# Interface replacements in an antibody Fv designed against an Acidianus HEAT repeat domain-containing protein

Target sequence, possibly a single domain of the protein: MESRIKEYLQSEDKELKHEAWNYVEAHYKELGKDFIIEMLKFPDTGTRYRAWNFVKKLVEEKFLTVEECKALSPYFLEMLKDNNVVVRALSWYVTLIPLIDIGIIDKEKVVKEYSRYLCEIKEQEYKDVLEEVREELGIKC

Starting Fv: VH: EVKLEESGGGLVQPGGSMKLSCVASGFHLYNKYINWVRQSPEKGLEWVAEIYIDLFEDVTYYAESVKGRFTISSDKSKRSVYLQMNNLRAEDTGIYFCSLSNPFGSYWGQGTLVTVSS VL: QAVVTQESALTTSPGETVTLTCRSSTGTVTDIQYANWVQEKPDHLFTGLIGGTDSRLPGVPARFSGSLIGDKAALTITGAQTDDEAIYFCALRYLGYTVFGGGTKLTVL

Predicted starting complex, target first:
């Protein structure tokens, strides 16, 4: 079961991958902490992105601790500098702020060490959303 | 504030085509579920289609009654979701709403009327 | 294809607590059905109340709460008001589709 789910979570079939992730969200307590930690480190970027967007719920329900998630934060932080502009932009806009708010990611560290990766995004489709991020974090490009 | 506004409804003959639009304001579409739902006197509320705006590719689902005839799509830069309806039938008549749902509730537009009649 | 069943009508009085239920033909409703509760008032005015089983939308009065009770999803109105008279729909999400219940007409006398 678990190995079949992991196969689906990296599938090129986007509906199968999405349904597999919905299963993980619904059954994370049965799948166990080690399985979820593996999702936070998962090689498939789409699944790892979904996993990091799930972290706030996991911490609020005390399934994971803030300290456990801090230890895994390098697997999120690499997405803030991903070569794929979609991954980078959405990691900054969708995922980062909630992780700062719950104390997993240090705002000052990100501003000091990662700001250039945000500022290098020039694609027009992200202009308004990334301005919101810059204002929230106090990042001047 | 979250707002959704539908447009594009009207009168159309059976076999015809129509495209509905839903414009979102007050939120972005990423990692959101946007649904089309229709209401008719005969069937009440009926879910029609869903789009989830994923990292690389959108994920779409359709009610069995509309598969192969309807297509849901998005334009993220315009914060818009569309429903292309082809080969329309009388039973497709109803008020069409777009709604933002999952996981934290639903926001609804005002609806747009689609009438499929000879 | 699943069927979602709601009470067709309920009557309550101002100040009373009333609970509306949402049953799935597939068995027990859990969090993976992402139960949504929506209020319809005249002229097809739909207002979302609860999503994801128990999450109140911003601006929804605290008297509305969502939960799982037994094998069903539930909407509880604690201290009903006359303005709560409306039709209440639930929706349950399944793998690849969503189903609405038939709606519960709530009368507040």

The modelled site on this HEAT repeat protein was almost entirely helical. It included a largely polar stretch from Lys14 to His27, aromatic and basic residues from Tyr49 to Lys57, and a hydrophobic group comprising Val86, Val87, Leu90, Tyr93 and Val94. All structures and binding effects described here were computed, not measured.

Binder residues are marked HC (heavy chain) or LC (light chain) and numbered sequentially along each chain, rather than by an antibody scheme. Each trial was built on the best design so far and compared with it.

## Heavy-chain CDR-H1 and CDR-H2, with the light-chain loops

In trial 1, asparagine in place of HC His28 was expected to weaken the complex with the target. The replacement exchanged an imidazole ring in CDR-H1 for a smaller amide. Neither the starting design nor the variant could be placed reliably on the target, so no contact could account for the difference. HC His28 was retained.

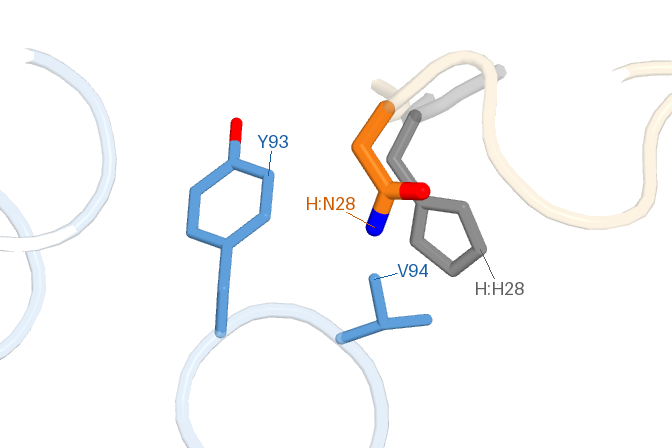
Asparagine (orange) in place of HC His28 (gray), near target Tyr93 and Val94 (blue), with the earlier binder superimposed on the new pose. Only one of the repeated predictions is pictured each time, with dashes for its possible hydrogen bonds; the text follows the consensus of the predictions, so the two can differ.

For trial 2, threonine in place of HC Asp58, the model expected binding to fall. This removed a negative charge from CDR-H2 and introduced a side chain branched next to the backbone. The binding geometry remained uncertain, leaving the cause unresolved, and the aspartate was kept.

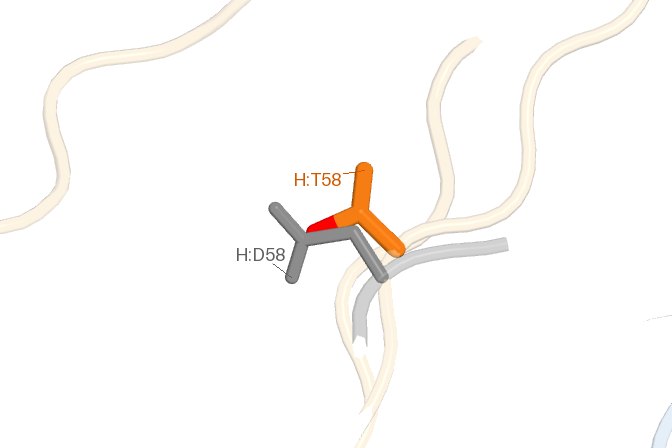
Threonine in place of HC Asp58, with no target residue near enough to be shown.

Trial 3 combined valine in place of HC His28 with glutamate in place of LC Arg93, and the pair reduced predicted affinity for the target. The first replacement put a small aliphatic group in CDR-H1, while the second reversed a charge in CDR-L3. Their effects could not be separated, and no dependable pose emerged. Neither was carried forward.

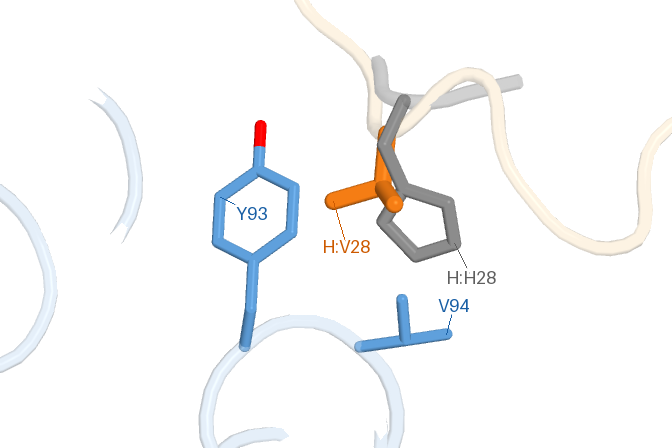
Valine in place of HC His28, near target Tyr93 and Val94, with the earlier binder superimposed on the new pose.

Trial 4 introduced leucine in place of both HC Asn31 and LC Tyr34. Relative to the best design so far, still the starting Fv, predicted affinity was lowered. CDR-H1 and CDR-L1 each lost a side chain able to form hydrogen bonds. That may have mattered, but the orientation of the binder was too uncertain to show it, and both leucines were discarded.

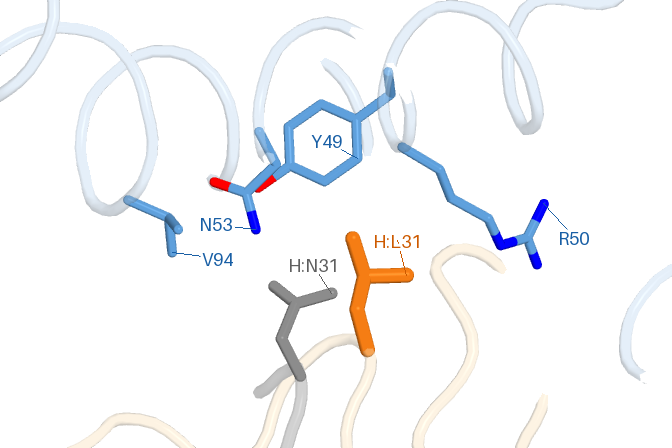
Leucine in place of HC Asn31, with target Tyr49, Arg50, Asn53 and Val94.

## CDR-L1 near target His27

For trial 5, aspartate in place of LC Ile32, the prediction was that binding went up. The Fv now adopted a well-defined pose, in which LC Asp32 lay against target His27 and formed a hydrogen bond with it. A carboxylate can accept a hydrogen bond from an imidazole, which isoleucine cannot do, so this pairing plausibly helped to locate CDR-L1. The variant became the best design so far.

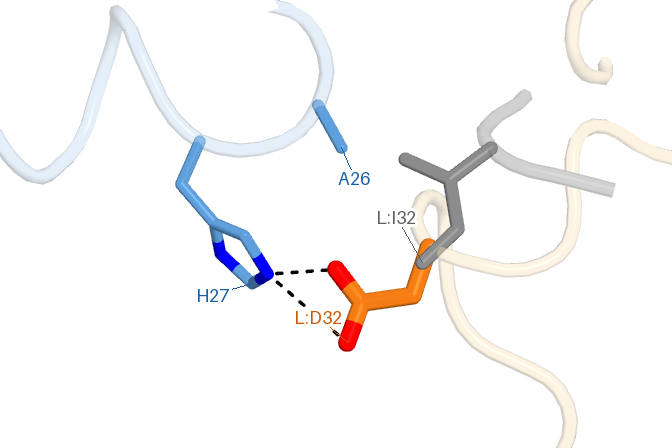
Aspartate in place of LC Ile32, with target Ala26 and His27.

## The hydrophobic patch and the Lys14 to Glu19 region of the target

In trial 6, with alanine in place of HC Leu55, computed binding went down sharply. The CDR-H2 leucine had rested on a patch formed by target Tyr49, Val86, Val87 and Leu90, whereas the alanine variant had no reliable placement. A methyl group probably could not cover enough of this nonpolar surface. Because the replacement was made alone, it showed how much the design depended on this position. The leucine stayed.

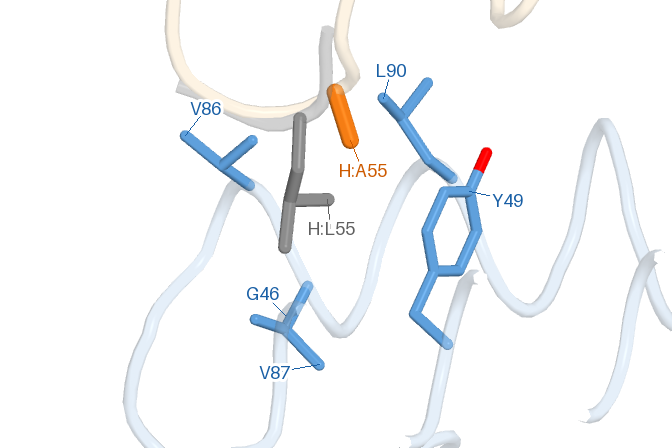
Alanine in place of HC Leu55, with target Gly46, Tyr49, Val86, Val87 and Leu90.

In trial 7, tyrosine in place of LC Arg93 was expected to weaken the complex greatly. The arginine had formed a salt bridge from CDR-L3 to target Glu19, and with tyrosine the pose became uncertain. A neutral, rigid ring may have been a poor substitute for both the charge and the flexible reach of arginine. The replacement was dropped.

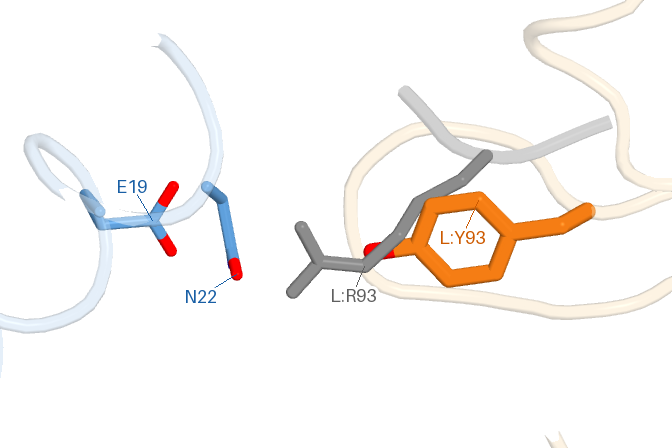
Tyrosine in place of LC Arg93, with target Glu19 and Asn22.

For trial 8, histidine in place of HC Val59, the model expected binding to hold at about the same level. The valine had packed against target His18. Histidine preserved that contact and also reached target Glu15, through packing and a hydrogen bond. Elsewhere, HC Phe56 met target Lys14, HC Tyr61 hydrogen-bonded to target Glu15 and HC Phe104 met target Lys57, but the salt bridge between LC Arg93 and target Glu19 disappeared. The gains and the loss may have cancelled, illustrating that added contacts need not improve a design. HC Val59 was retained.

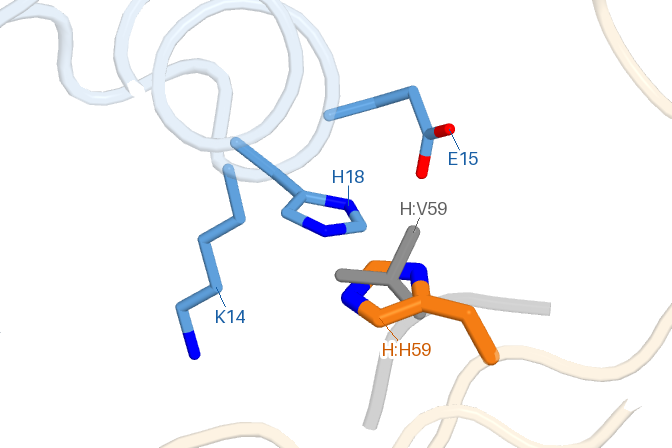
Histidine in place of HC Val59, with target Lys14, Glu15 and His18.

Trial 9 paired valine in place of HC Leu55 with leucine in place of LC Asp32, which together reduced predicted affinity. The original residues had engaged the hydrophobic patch and target His27, respectively, and the variant could not be positioned with confidence. Valine has a shorter reach than leucine, and the new light-chain leucine had no side-chain group to hydrogen-bond with the histidine. Either could have contributed, and neither was kept.

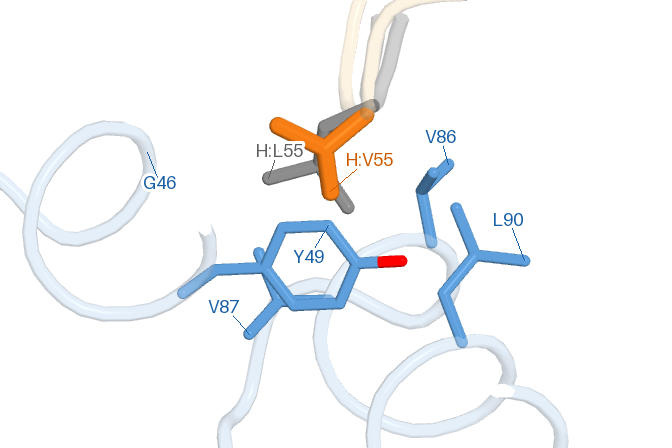
Valine in place of HC Leu55, with target Gly46, Tyr49, Val86, Val87 and Leu90.

Trial 10 put arginine in place of HC Leu55 and threonine in place of LC Asp32. Relative to the best design so far, modelled affinity was greatly lowered, and the pose was no longer defined. Arginine brought a charge to a position that had faced largely nonpolar target side chains, while threonine removed the carboxylate that had met target His27. Both were plausible costs, although the trial did not distinguish them. The pair was rejected.

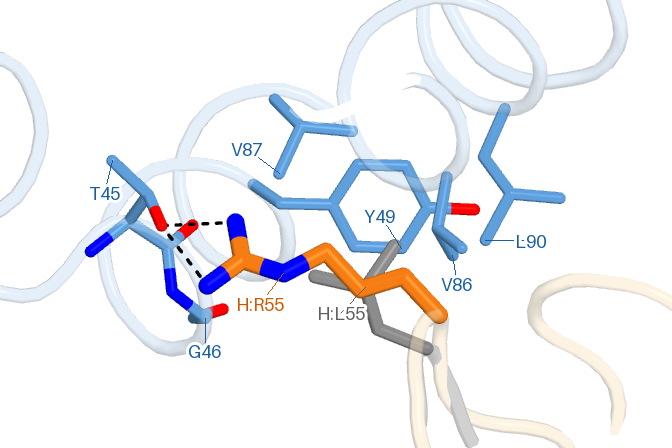
Arginine in place of HC Leu55, with target Thr45, Gly46, Tyr49, Val86, Val87 and Leu90.

For trial 11, tryptophan in place of HC Tyr52 and asparagine in place of HC Val59, the prediction was that binding fell steeply. Both original CDR-H2 residues had packed against target His18, and no trustworthy arrangement was found without them. The larger indole may have crowded the histidine, or the polar amide may have packed less well than valine. Both original residues were kept.

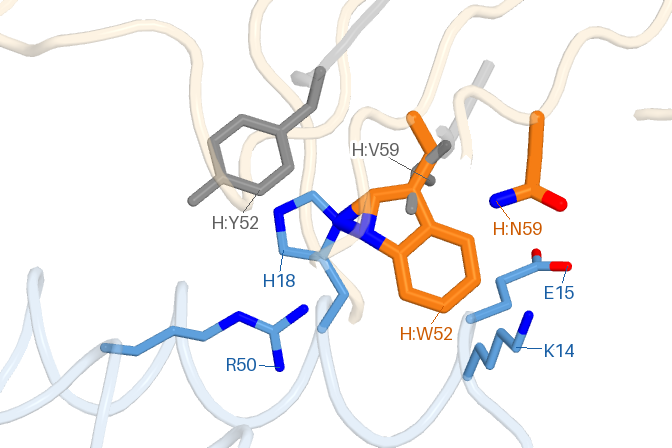
Tryptophan in place of HC Tyr52 and asparagine in place of HC Val59, with target Lys14, Glu15, His18 and Arg50.

## Loops facing target Tyr49, Lys57 and His27

In trial 12, with glutamine in place of HC Asn31 and aspartate in place of LC Ser55, computed binding went down markedly. HC Asn31 had packed and hydrogen-bonded with target Tyr49, while LC Ser55 in CDR-L2 had only grazed target Lys57. The variant lacked a settled pose. The extra methylene of glutamine could have misaligned the amide, but a cost from the aspartate could not be excluded, despite the nearby lysine. Neither replacement was adopted.

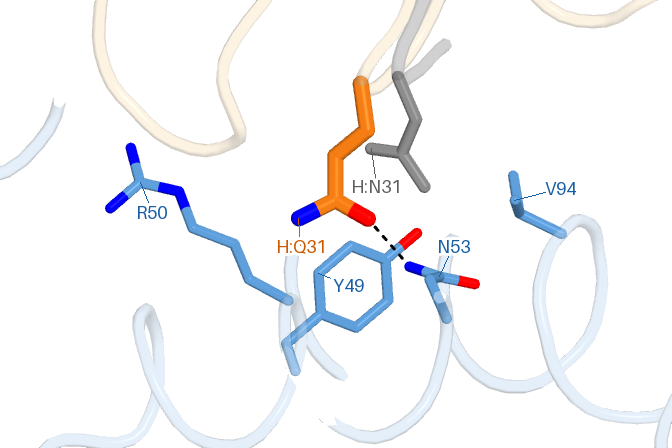
Glutamine in place of HC Asn31, with target Tyr49, Arg50, Asn53 and Val94.

In trial 13, valine in place of LC Asp32 was expected to weaken the complex. It removed the hydrogen-bonding partner of target His27 and left the placement uncertain, as it had been with the starting isoleucine. This single replacement supported the inference that the carboxylate suited the histidine better than an aliphatic group did. LC Asp32 remained.

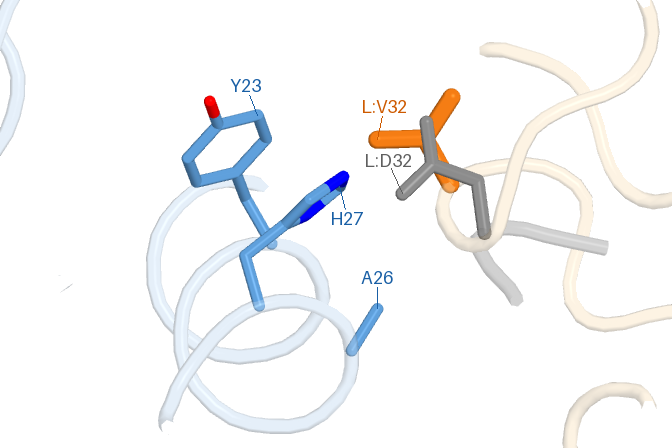
Valine in place of LC Asp32, with target Tyr23, Ala26 and His27.

For trial 14, isoleucine in place of HC Leu55 and asparagine in place of LC Ser55, the model expected binding to rise substantially. Isoleucine still lay against target Tyr49, Val87 and Leu90, though no longer against Val86. LC Asn55 made no persistent contact, whereas the serine had brushed target Lys57. New packing appeared between the framework residue HC Tyr61 and target Glu15, and between HC Phe104 and target Lys57.

Isoleucine has the size and hydrophobicity of leucine with different branching, and may have let the Fv sit more favorably. However, the local contacts did not explain so large a gain, and neither replacement could be credited alone. Both entered the best design so far.

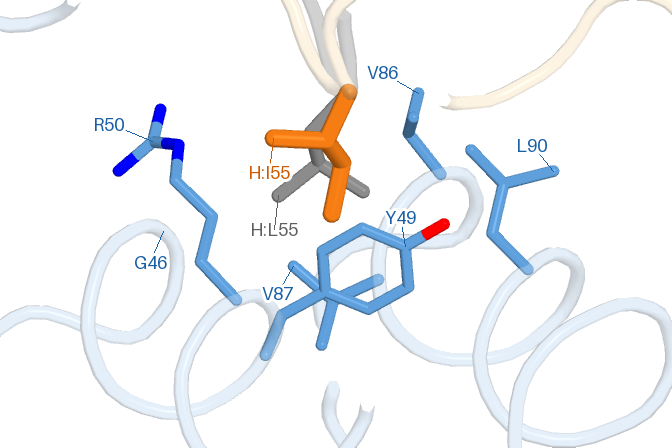
Isoleucine in place of HC Leu55, with target Gly46, Tyr49, Arg50, Val86, Val87 and Leu90.

Trial 15 combined tryptophan in place of HC Phe104 with leucine in place of LC Asp31, and the pair enhanced predicted affinity. In CDR-H3, the phenylalanine had packed against target Lys57, and the larger indole reached target Phe54 as well. In CDR-L1, the aspartate had lacked a steady partner, whereas leucine rested on target Ala26. Each replacement plausibly buried more nonpolar surface, although their separate contributions were unknown. Both were kept.

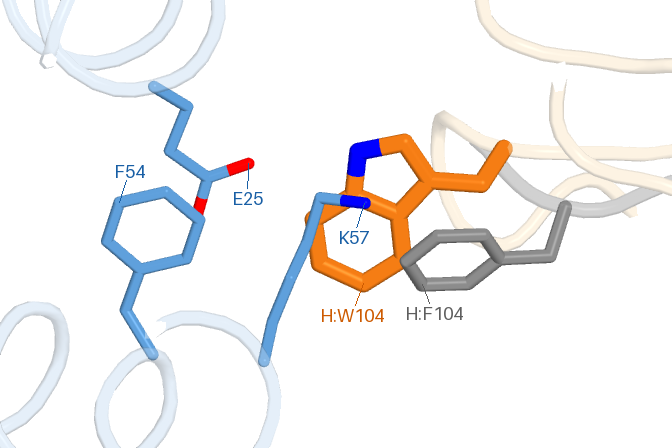
Tryptophan in place of HC Phe104, with target Glu25, Phe54 and Lys57.

## The whole interface

The best design overall came from trial 15: VH: EVKLEESGGGLVQPGGSMKLSCVASGFHLYNKYINWVRQSPEKGLEWVAEIYIDIFEDVTYYAESVKGRFTISSDKSKRSVYLQMNNLRAEDTGIYFCSLSNPWGSYWGQGTLVTVSS VL: QAVVTQESALTTSPGETVTLTCRSSTGTVTLDQYANWVQEKPDHLFTGLIGGTDNRLPGVPARFSGSLIGDKAALTITGAQTDDEAIYFCALRYLGYTVFGGGTKLTVL

It differed from the start by HC Ile55, HC Trp104, LC Leu31, LC Asp32 and LC Asn55. Its predicted binding was far better, and its interface was modelled with confidence. In this complex, LC Asn55 also formed a hydrogen bond with target Lys57.

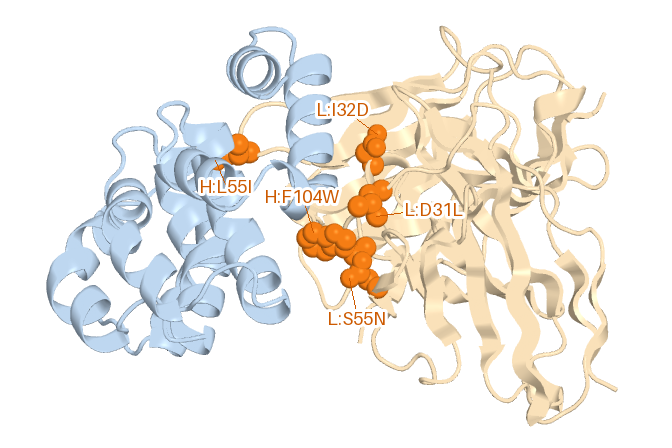
The final complex, with the target in pale blue, the binder in pale orange and side chains differing from the start as orange spheres.

The predictions favored a binder that covered the hydrophobic surface of the target while supplying partners for its polar residues. Single replacements gave the clearest support to a leucine-sized aliphatic side chain at HC 55, facing target Tyr49, Val87 and Leu90, an aspartate at LC 32 for target His27, and an arginine at LC 93 for target Glu19. Isoleucine at HC 55 was favored together with asparagine at LC 55. So was tryptophan at HC 104, against target Phe54 and Lys57, together with leucine at LC 31, against target Ala26.

Unchanged residues carried much of the remaining interface. HC His28, HC Tyr30 and HC Phe56 laid rings on the hydrophobic target residues between Val86 and Val94, while HC Tyr33, HC Tyr52 and HC Val59 packed around target His18. HC Asn31 hydrogen-bonded to target Tyr49, and LC Tyr34 to the backbone of target Asn22. The acidic HC Asp54 and HC Glu57, never varied, formed salt bridges with target Arg50 and Lys14, respectively.

The predictions disfavored alanine at HC 55, aliphatic residues at LC 32, tyrosine at LC 93, asparagine at HC 28 and threonine at HC 58. On the weaker evidence of paired replacements, they also argued against valine or arginine at HC 55, a charge reversal at LC 93, a bulkier ring at HC 52, and giving up HC Asn31 or LC Tyr34.